Biochemist: The target is a DUF2147 domain-containing protein from Gammaproteobacteria.

Its sequence: MSRLRVLLGTLLFLAASLAHASAEDFLGYWKNQDARGLVKFLQVKVERGKPMVRAYGRCQKNDCYWGGVEAMAFAPHERADLEKEANAVGAYFGDANAKGILILTPGSRRTLNVELFAQFPKSDLTNVHKRYTFVPAPELEGK

The starting minibinder: MSEFEELARLDDAARFKVFEEFDRQLERDPEFRRAAEEARERAQRGEEDYDAAIFRLLREFDR

Here is the predicted structure of the unmutated complex.
Amino acid sequence: MSRLRVLLGTLLFLAASLAHASAEDFLGYWKNQDARGLVKFLQVKVERGKPMVRAYGRCQKNDCYWGGVEAMAFAPHERADLEKEANAVGAYFGDANAKGILILTPGSRRTLNVELFAQFPKSDLTNVHKRYTFVPAPELEGK
Amino acid sequence: MSEFEELARLDDAARFKVFEEFDRQLERDPEFRRAAEEARERAQRGEEDYDAAIFRLLREFDR
């Protein structure tokens, strides 16, 4: 009879240890699993209490720095604790030739789902929507 | 060594350190910001490599 109670206790313990979705899960350095993706590297950090996103990816002739922008963090409902319950990050990158929105959501096991929405106002290029998986790239931090 | 060659010799981590410094200068110095906007426009016209321009601007505005 005691084995059933031990089994239920073990299951509850394992379930509790799996809950880690928060703003902290977005932080750090990330690389696109698709090496030919339009966006290739991301940095997400908090600077002076504000979420910041830096991106690196395709430019006109080669890859280049897209810039660092203040991002918006989002939670599942309007009364959530954003730091503890953040489930998306949005960032806007834009200039006269290209405008892009990145939406980051938690992926499976230490990944980010990254959606890119891009338009190219001064050309005949069509608007694009891309979905990528980004993986941790701690080597980008530097020491 | 050219700005492009210096960036090509940096590993990815050193590039992000350069980008963080670039962003600090953009925030701190309106003249740097103006020069960076002009460099961005030249890069968009294919007249300059933007990463090379970042490195060049950081060196030019360093004293």

Structural biologist: Every structure and binding outcome here is predicted, not measured.

Biochemist: Round one mutates the binder with D49L, D51L and I54R. What do the original residues do?

Structural biologist: Asp49 hydrogen-bonds to target Asn62, Asp51 bonds to target Tyr56 and the Tyr65 backbone, and Ile54 rests against that same Tyr65. The result is a large predicted loss, with no reliable docking. Leucines cannot make those bonds, and arginine puts charge at a hydrophobic contact, but any of the three could be responsible.

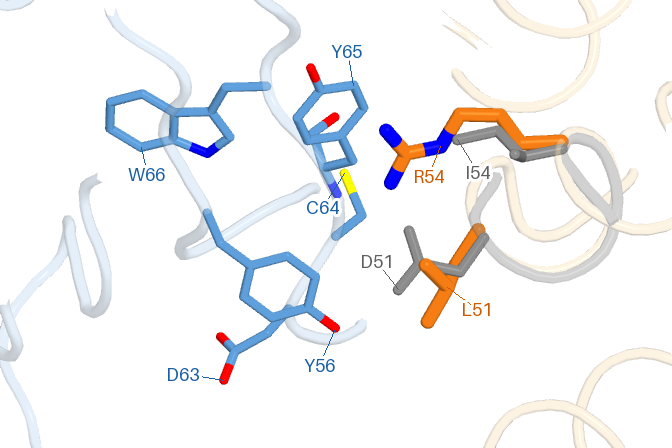
D51L and I54R near target Tyr56, Cys64 and Tyr65, with old side chains gray, new ones orange and target residues blue. The close-ups each come from a single predicted structure, whose polar contacts are dashed; only those that persist from model to model count as bonds in the text.

Biochemist: What about F16G?

Structural biologist: Phe16, in the binder's second helix, lies against target Tyr29, Phe41, Gln43 and Arg54. Glycine brings a large predicted loss and no settled complex. It probably empties an important contact and may loosen the helix.

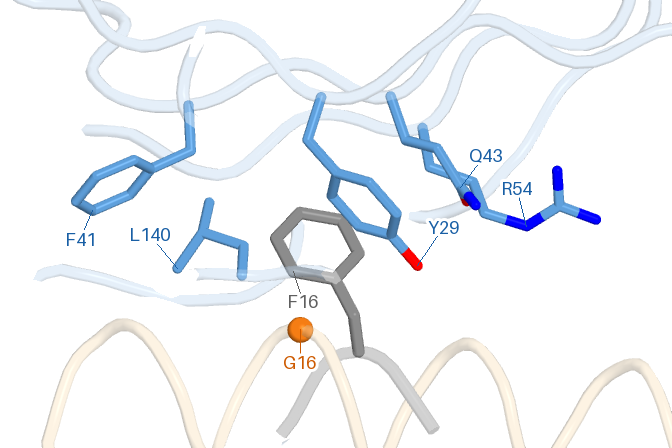
F16G beside target Tyr29, Phe41, Gln43 and Arg54.

Biochemist: And F16Y?

Structural biologist: The same ring gains a hydroxyl. Again the predicted loss is large, and the binder's placement is uncertain. Perhaps the hydroxyl finds neither room nor a partner there.

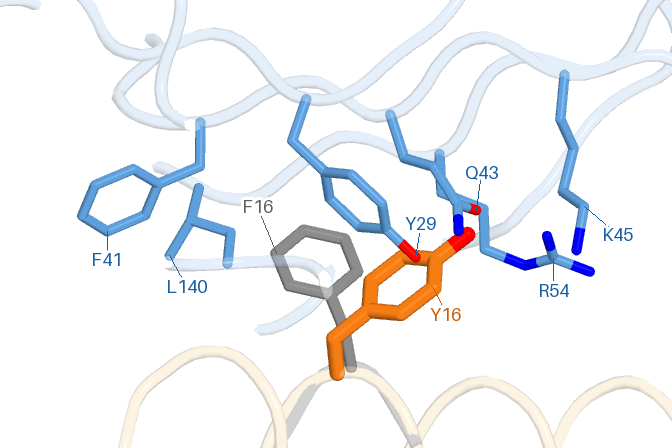
F16Y with target Tyr29, Phe41, Gln43 and Lys45.

Biochemist: How does A13I fare?

Structural biologist: Binder Ala13 only grazes the target from Glu139 to Gly142. The mutation is a predicted loss. Isoleucine packs against target Phe41, Glu139 and Leu140, and binder Lys17 gains a bond to the Glu139 backbone, so the contacts don't explain the decline.

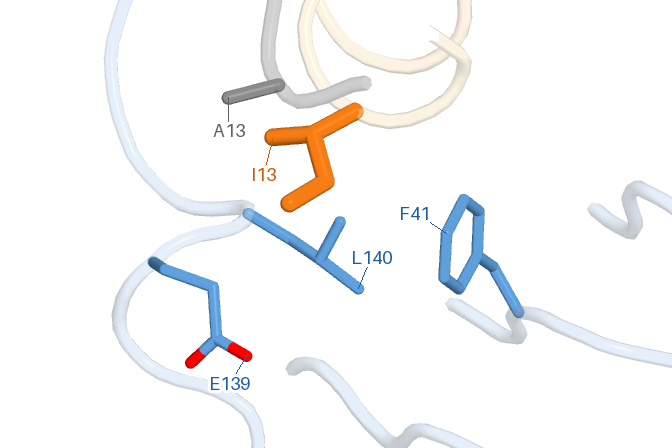
A13I near target Phe41, Glu139 and Leu140.

Biochemist: Next, F19G, D23V and I54V together?

Structural biologist: Binder Phe19, Asp23 and Ile54 all meet target Tyr65. Phe19 also touches target Tyr56, and Asp23 forms a salt bridge with target Arg54. A large predicted loss follows, without a dependable binding mode. Removing a ring, a charge and a methyl group plausibly strips Tyr65 of its support.

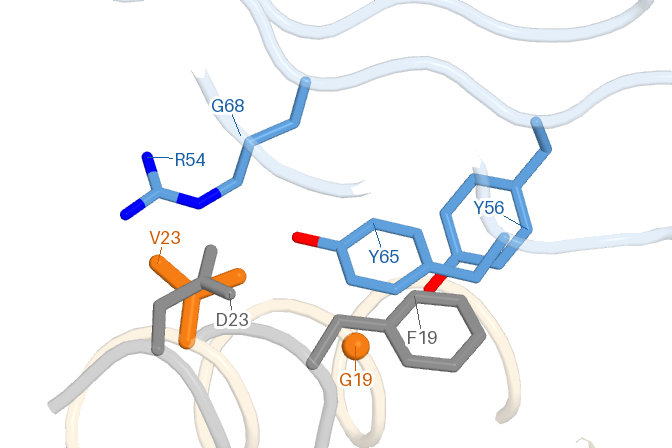
D23V and F19G around target Arg54, Tyr56 and Tyr65.

Biochemist: What happens with A13F, F19I and Y50I?

Structural biologist: Binder Ala13 sits near target Leu140, Phe19 contacts target Tyr56 and Tyr65, and Tyr50 leans on target Cys64. The set gives a large predicted loss and no clear pose. Crowding at 13 or losing either ring could account for it.

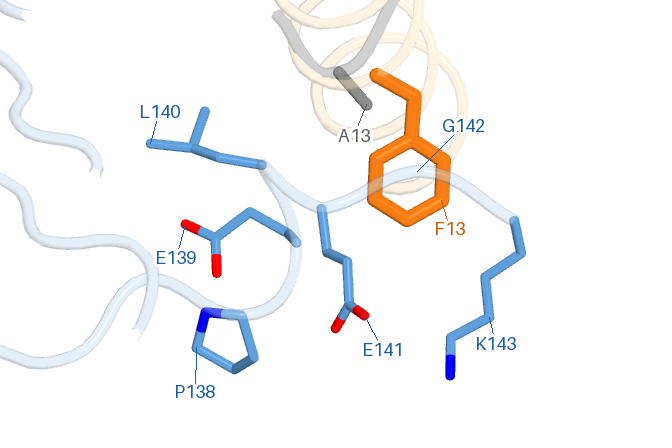
A13F overlaid on the earlier pose, near target Glu139, Leu140 and Glu141.

Biochemist: And F22Y, E27S and G46A?

Structural biologist: Binder Phe22 touches target Tyr65, Glu27 pairs with target Arg48, and the loop residue Gly46 brushes target Gln60. This is another large predicted loss, with docking unresolved. Serine gives up the salt bridge, though the added hydroxyl or a stiffer loop might matter as much.

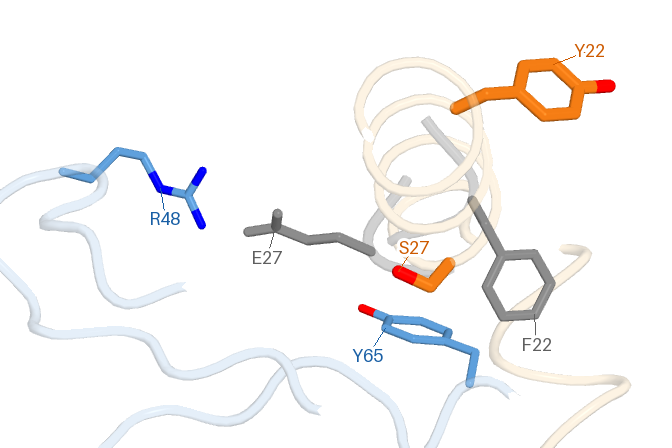
F22Y and E27S with target Arg48 and Tyr65.

Biochemist: What does R40M do?

Structural biologist: Arg40, in the binder's third helix, makes a salt bridge with target Asp95. The prediction is essentially unchanged. Methionine packs against Asp95 instead, and binder Asp12 picks up target Phe41, so the bridge looks dispensable. The starting design remains the baseline.

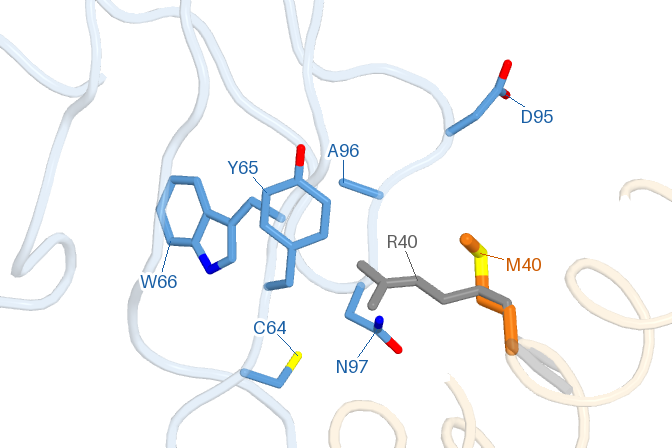
R40M near target Asp95, Ala96 and Asn97.

Biochemist: How about F16W?

Structural biologist: This enlarges the binder ring that meets target Tyr29, Phe41, Gln43 and Arg54. It yields a predicted gain and becomes the baseline. Tryptophan keeps those partners and reaches target Tyr56, while binder Gln44 adds a bond to target Asn97. Considering glycine and tyrosine too, the site seems to favor a broad aromatic face without a projecting hydroxyl.

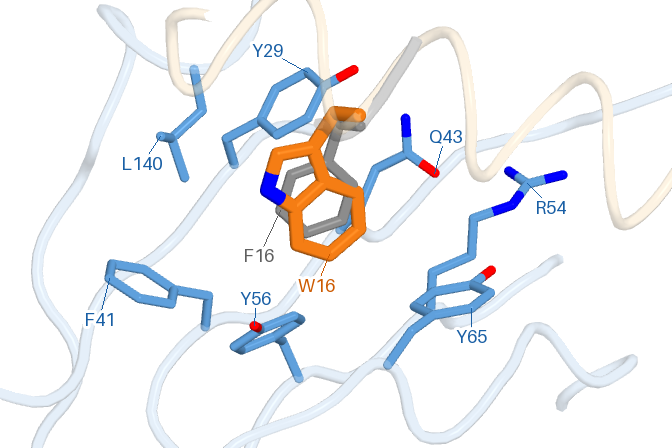
F16W among target Tyr29, Phe41, Gln43, Arg54 and Tyr56.

Biochemist: On that baseline, D49Y?

Structural biologist: Asp49, in the loop before the binder's fourth helix, hydrogen-bonds to target Asn62. Tyrosine causes a large predicted loss, leaving no trustworthy pose. A short polar side chain may be needed for that bond, or to cap the start of the helix.

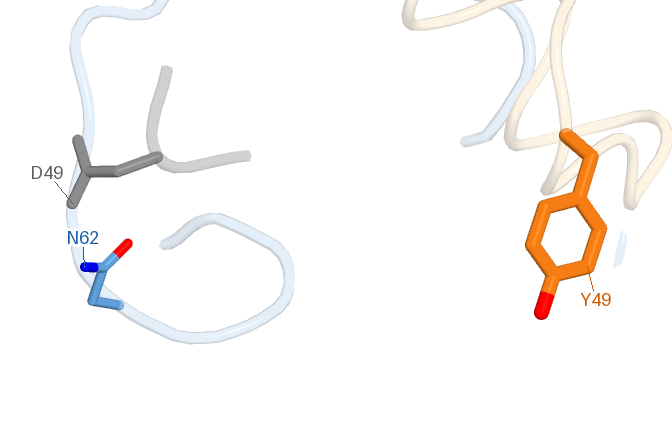
D49Y beside target Asn62.

Biochemist: What about E20F, D23V and E27I?

Structural biologist: These binder acids pair with target Lys45, Arg54 and Arg48 respectively in the starting model, and Glu20 also bonds to target Tyr29 and Gln43. The predicted loss is large, and no convincing complex forms. Hydrophobic side chains probably suit this positively charged patch poorly, although no single mutation is isolated.

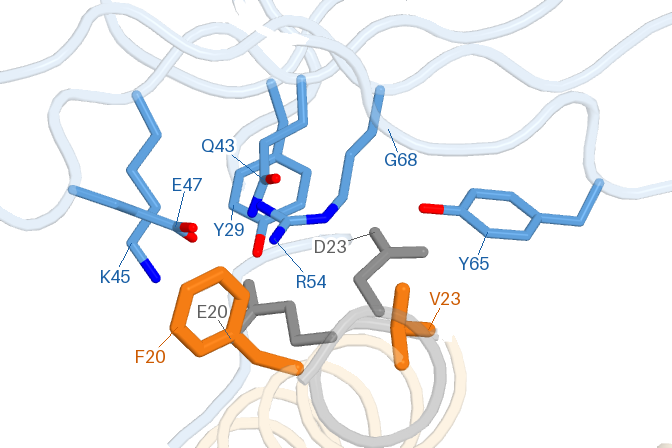
E20F and D23V facing target Tyr29, Gln43, Lys45 and Arg54.

Biochemist: And E20M, D49H and I54Y?

Structural biologist: Binder Glu20 bonds to target Tyr29 and Gln43, Asp49 bonds to target Asn62, and Ile54 contacts target Tyr65. Together they produce a large predicted loss, with the binder's position in doubt. Methionine cannot replace glutamate's bonds, and the two rings may fit badly. Changing Asp49 alone has already proved costly.

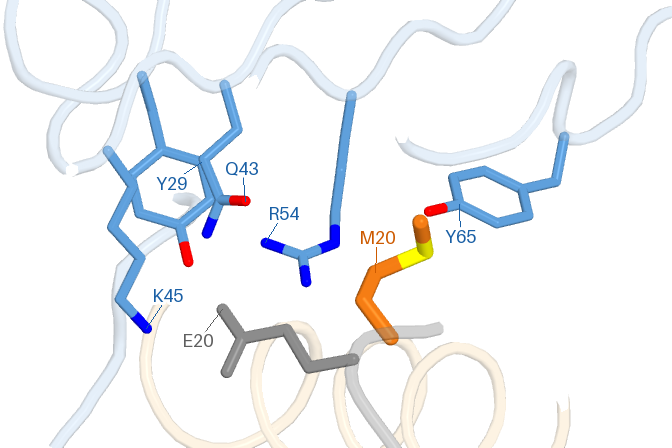
E20M near target Tyr29, Gln43, Lys45 and Arg54.

Biochemist: What comes of Q44G?

Structural biologist: Binder Gln44 packs against target Asp95 and Asn97 and hydrogen-bonds to both. There is no appreciable predicted change, so the baseline keeps glutamine. Glycine only skims target Gln60 and Asn97, while binder Arg40 forms a salt bridge with Asp95, perhaps compensating.

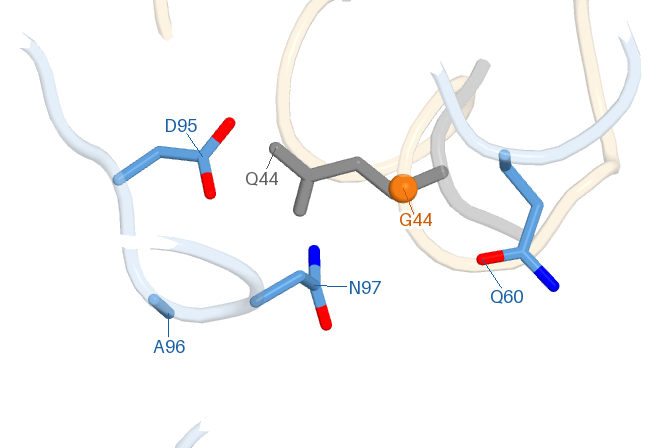
Q44G with target Gln60, Asp95 and Asn97.

Biochemist: How do D12I, R15K and Y50F fare?

Structural biologist: Binder Asp12 lies against target Leu140, Arg15 hydrogen-bonds to target Tyr56, and Tyr50 touches target Cys64. The combination is a predicted gain, and all three enter the baseline. Ile12 contacts target Phe41 and Tyr56 as well as Leu140, Lys15 and Phe50 keep their predecessors' partners, and binder Trp16 gains a bond to target Gln43. Replacing a charge with a hydrophobic group beside those rings makes chemical sense, but the credit cannot be divided.

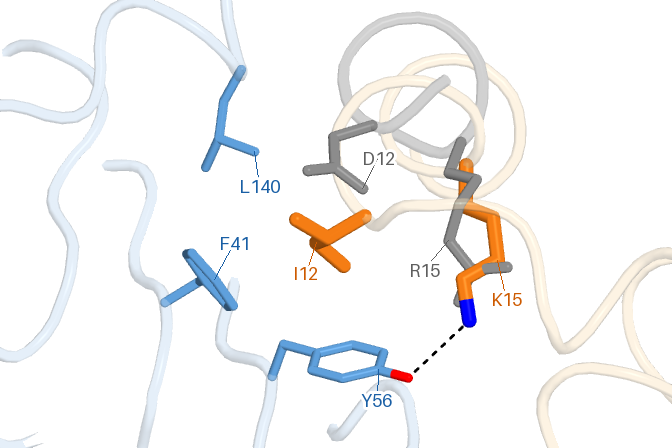
D12I and R15K beside target Phe41, Tyr56 and Leu140.

Biochemist: Then F19A, E27R and I54Q?

Structural biologist: Binder Phe19 and Ile54 pack against target Tyr65, and Glu27 pairs with target Arg48. Out comes a large predicted loss, with no credible docking. Arginine could repel Arg48, while alanine and glutamine offer Tyr65 less hydrophobic surface.

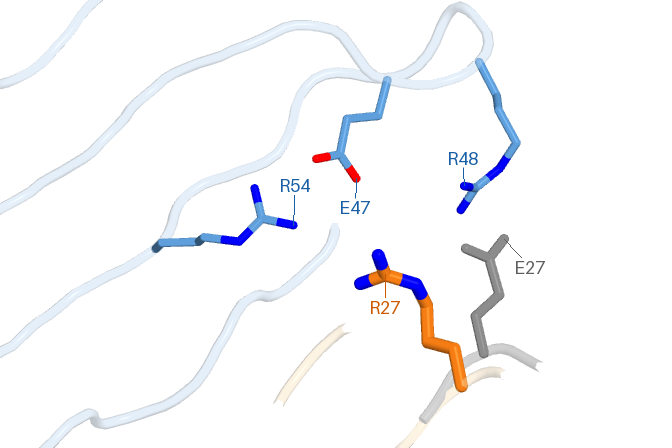
E27R near target Glu47, Arg48 and Arg54.

Biochemist: And I12Y, A13V and F22M?

Structural biologist: Binder Ile12 meets target Phe41, Tyr56 and Leu140, Ala13 touches that leucine too, and Phe22 contacts target Tyr65. These mutations bring a large predicted loss and an undetermined pose. Extra bulk near Leu140 may be unwelcome, consistent with A13I, but losing the ring at 22 could contribute.

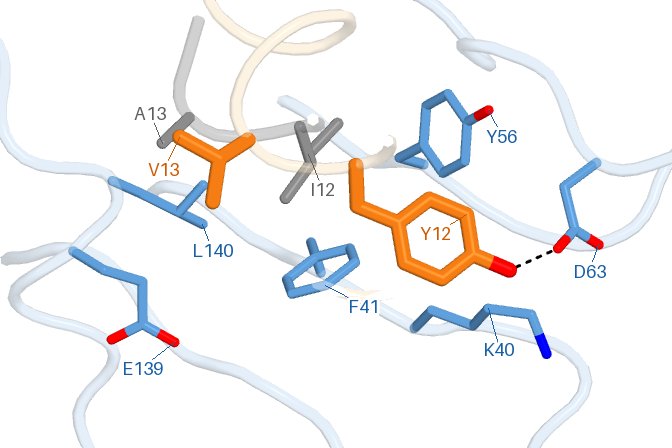
I12Y and A13V near target Phe41, Tyr56 and Leu140.

Biochemist: Which design comes out best overall?

Structural biologist: The one carrying D12I, R15K, F16W and Y50F. It shows a large predicted gain over the start, and its interface is modelled with confidence.

Its sequence: MSEFEELARLDIAAKWKVFEEFDRQLERDPEFRRAAEEARERAQRGEEDFDAAIFRLLREFDR

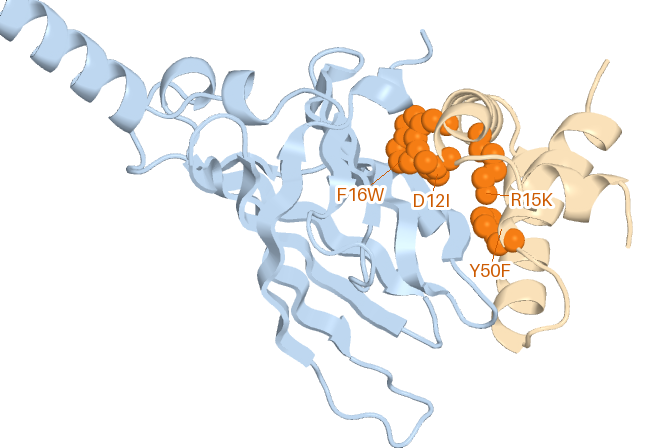
The final complex, with the target pale blue, the binder pale orange and side chains that differ from the start as orange spheres.

Biochemist: So what does this target want from a binder?

Structural biologist: The predictions favor a large aromatic at binder position 16, with tryptophan the best tried, against target Tyr29, Phe41, Gln43, Arg54 and Tyr56. They also favor a small residue at 13 and a short polar one, aspartate, at 49.

The remaining evidence mostly comes from combined mutations and is less certain. It supports binder Ile12 by target Phe41 and Leu140, Lys15 bonding to target Tyr56, and Phe50 against target Cys64. Binder Phe19, Phe22 and Ile54 supply hydrophobic packing around target Tyr65. Acids at binder positions 20, 23 and 27 suit the target's basic patch, and binder Asp51 bonds to target Tyr56 and the Tyr65 backbone.

Binder positions 40 and 44 each tolerate a substitution. The predictions argue against glycine or tyrosine at 16, bulk at 13 or 49, stripping the packing around target Tyr65, and trading those acids for hydrophobic or positive side chains.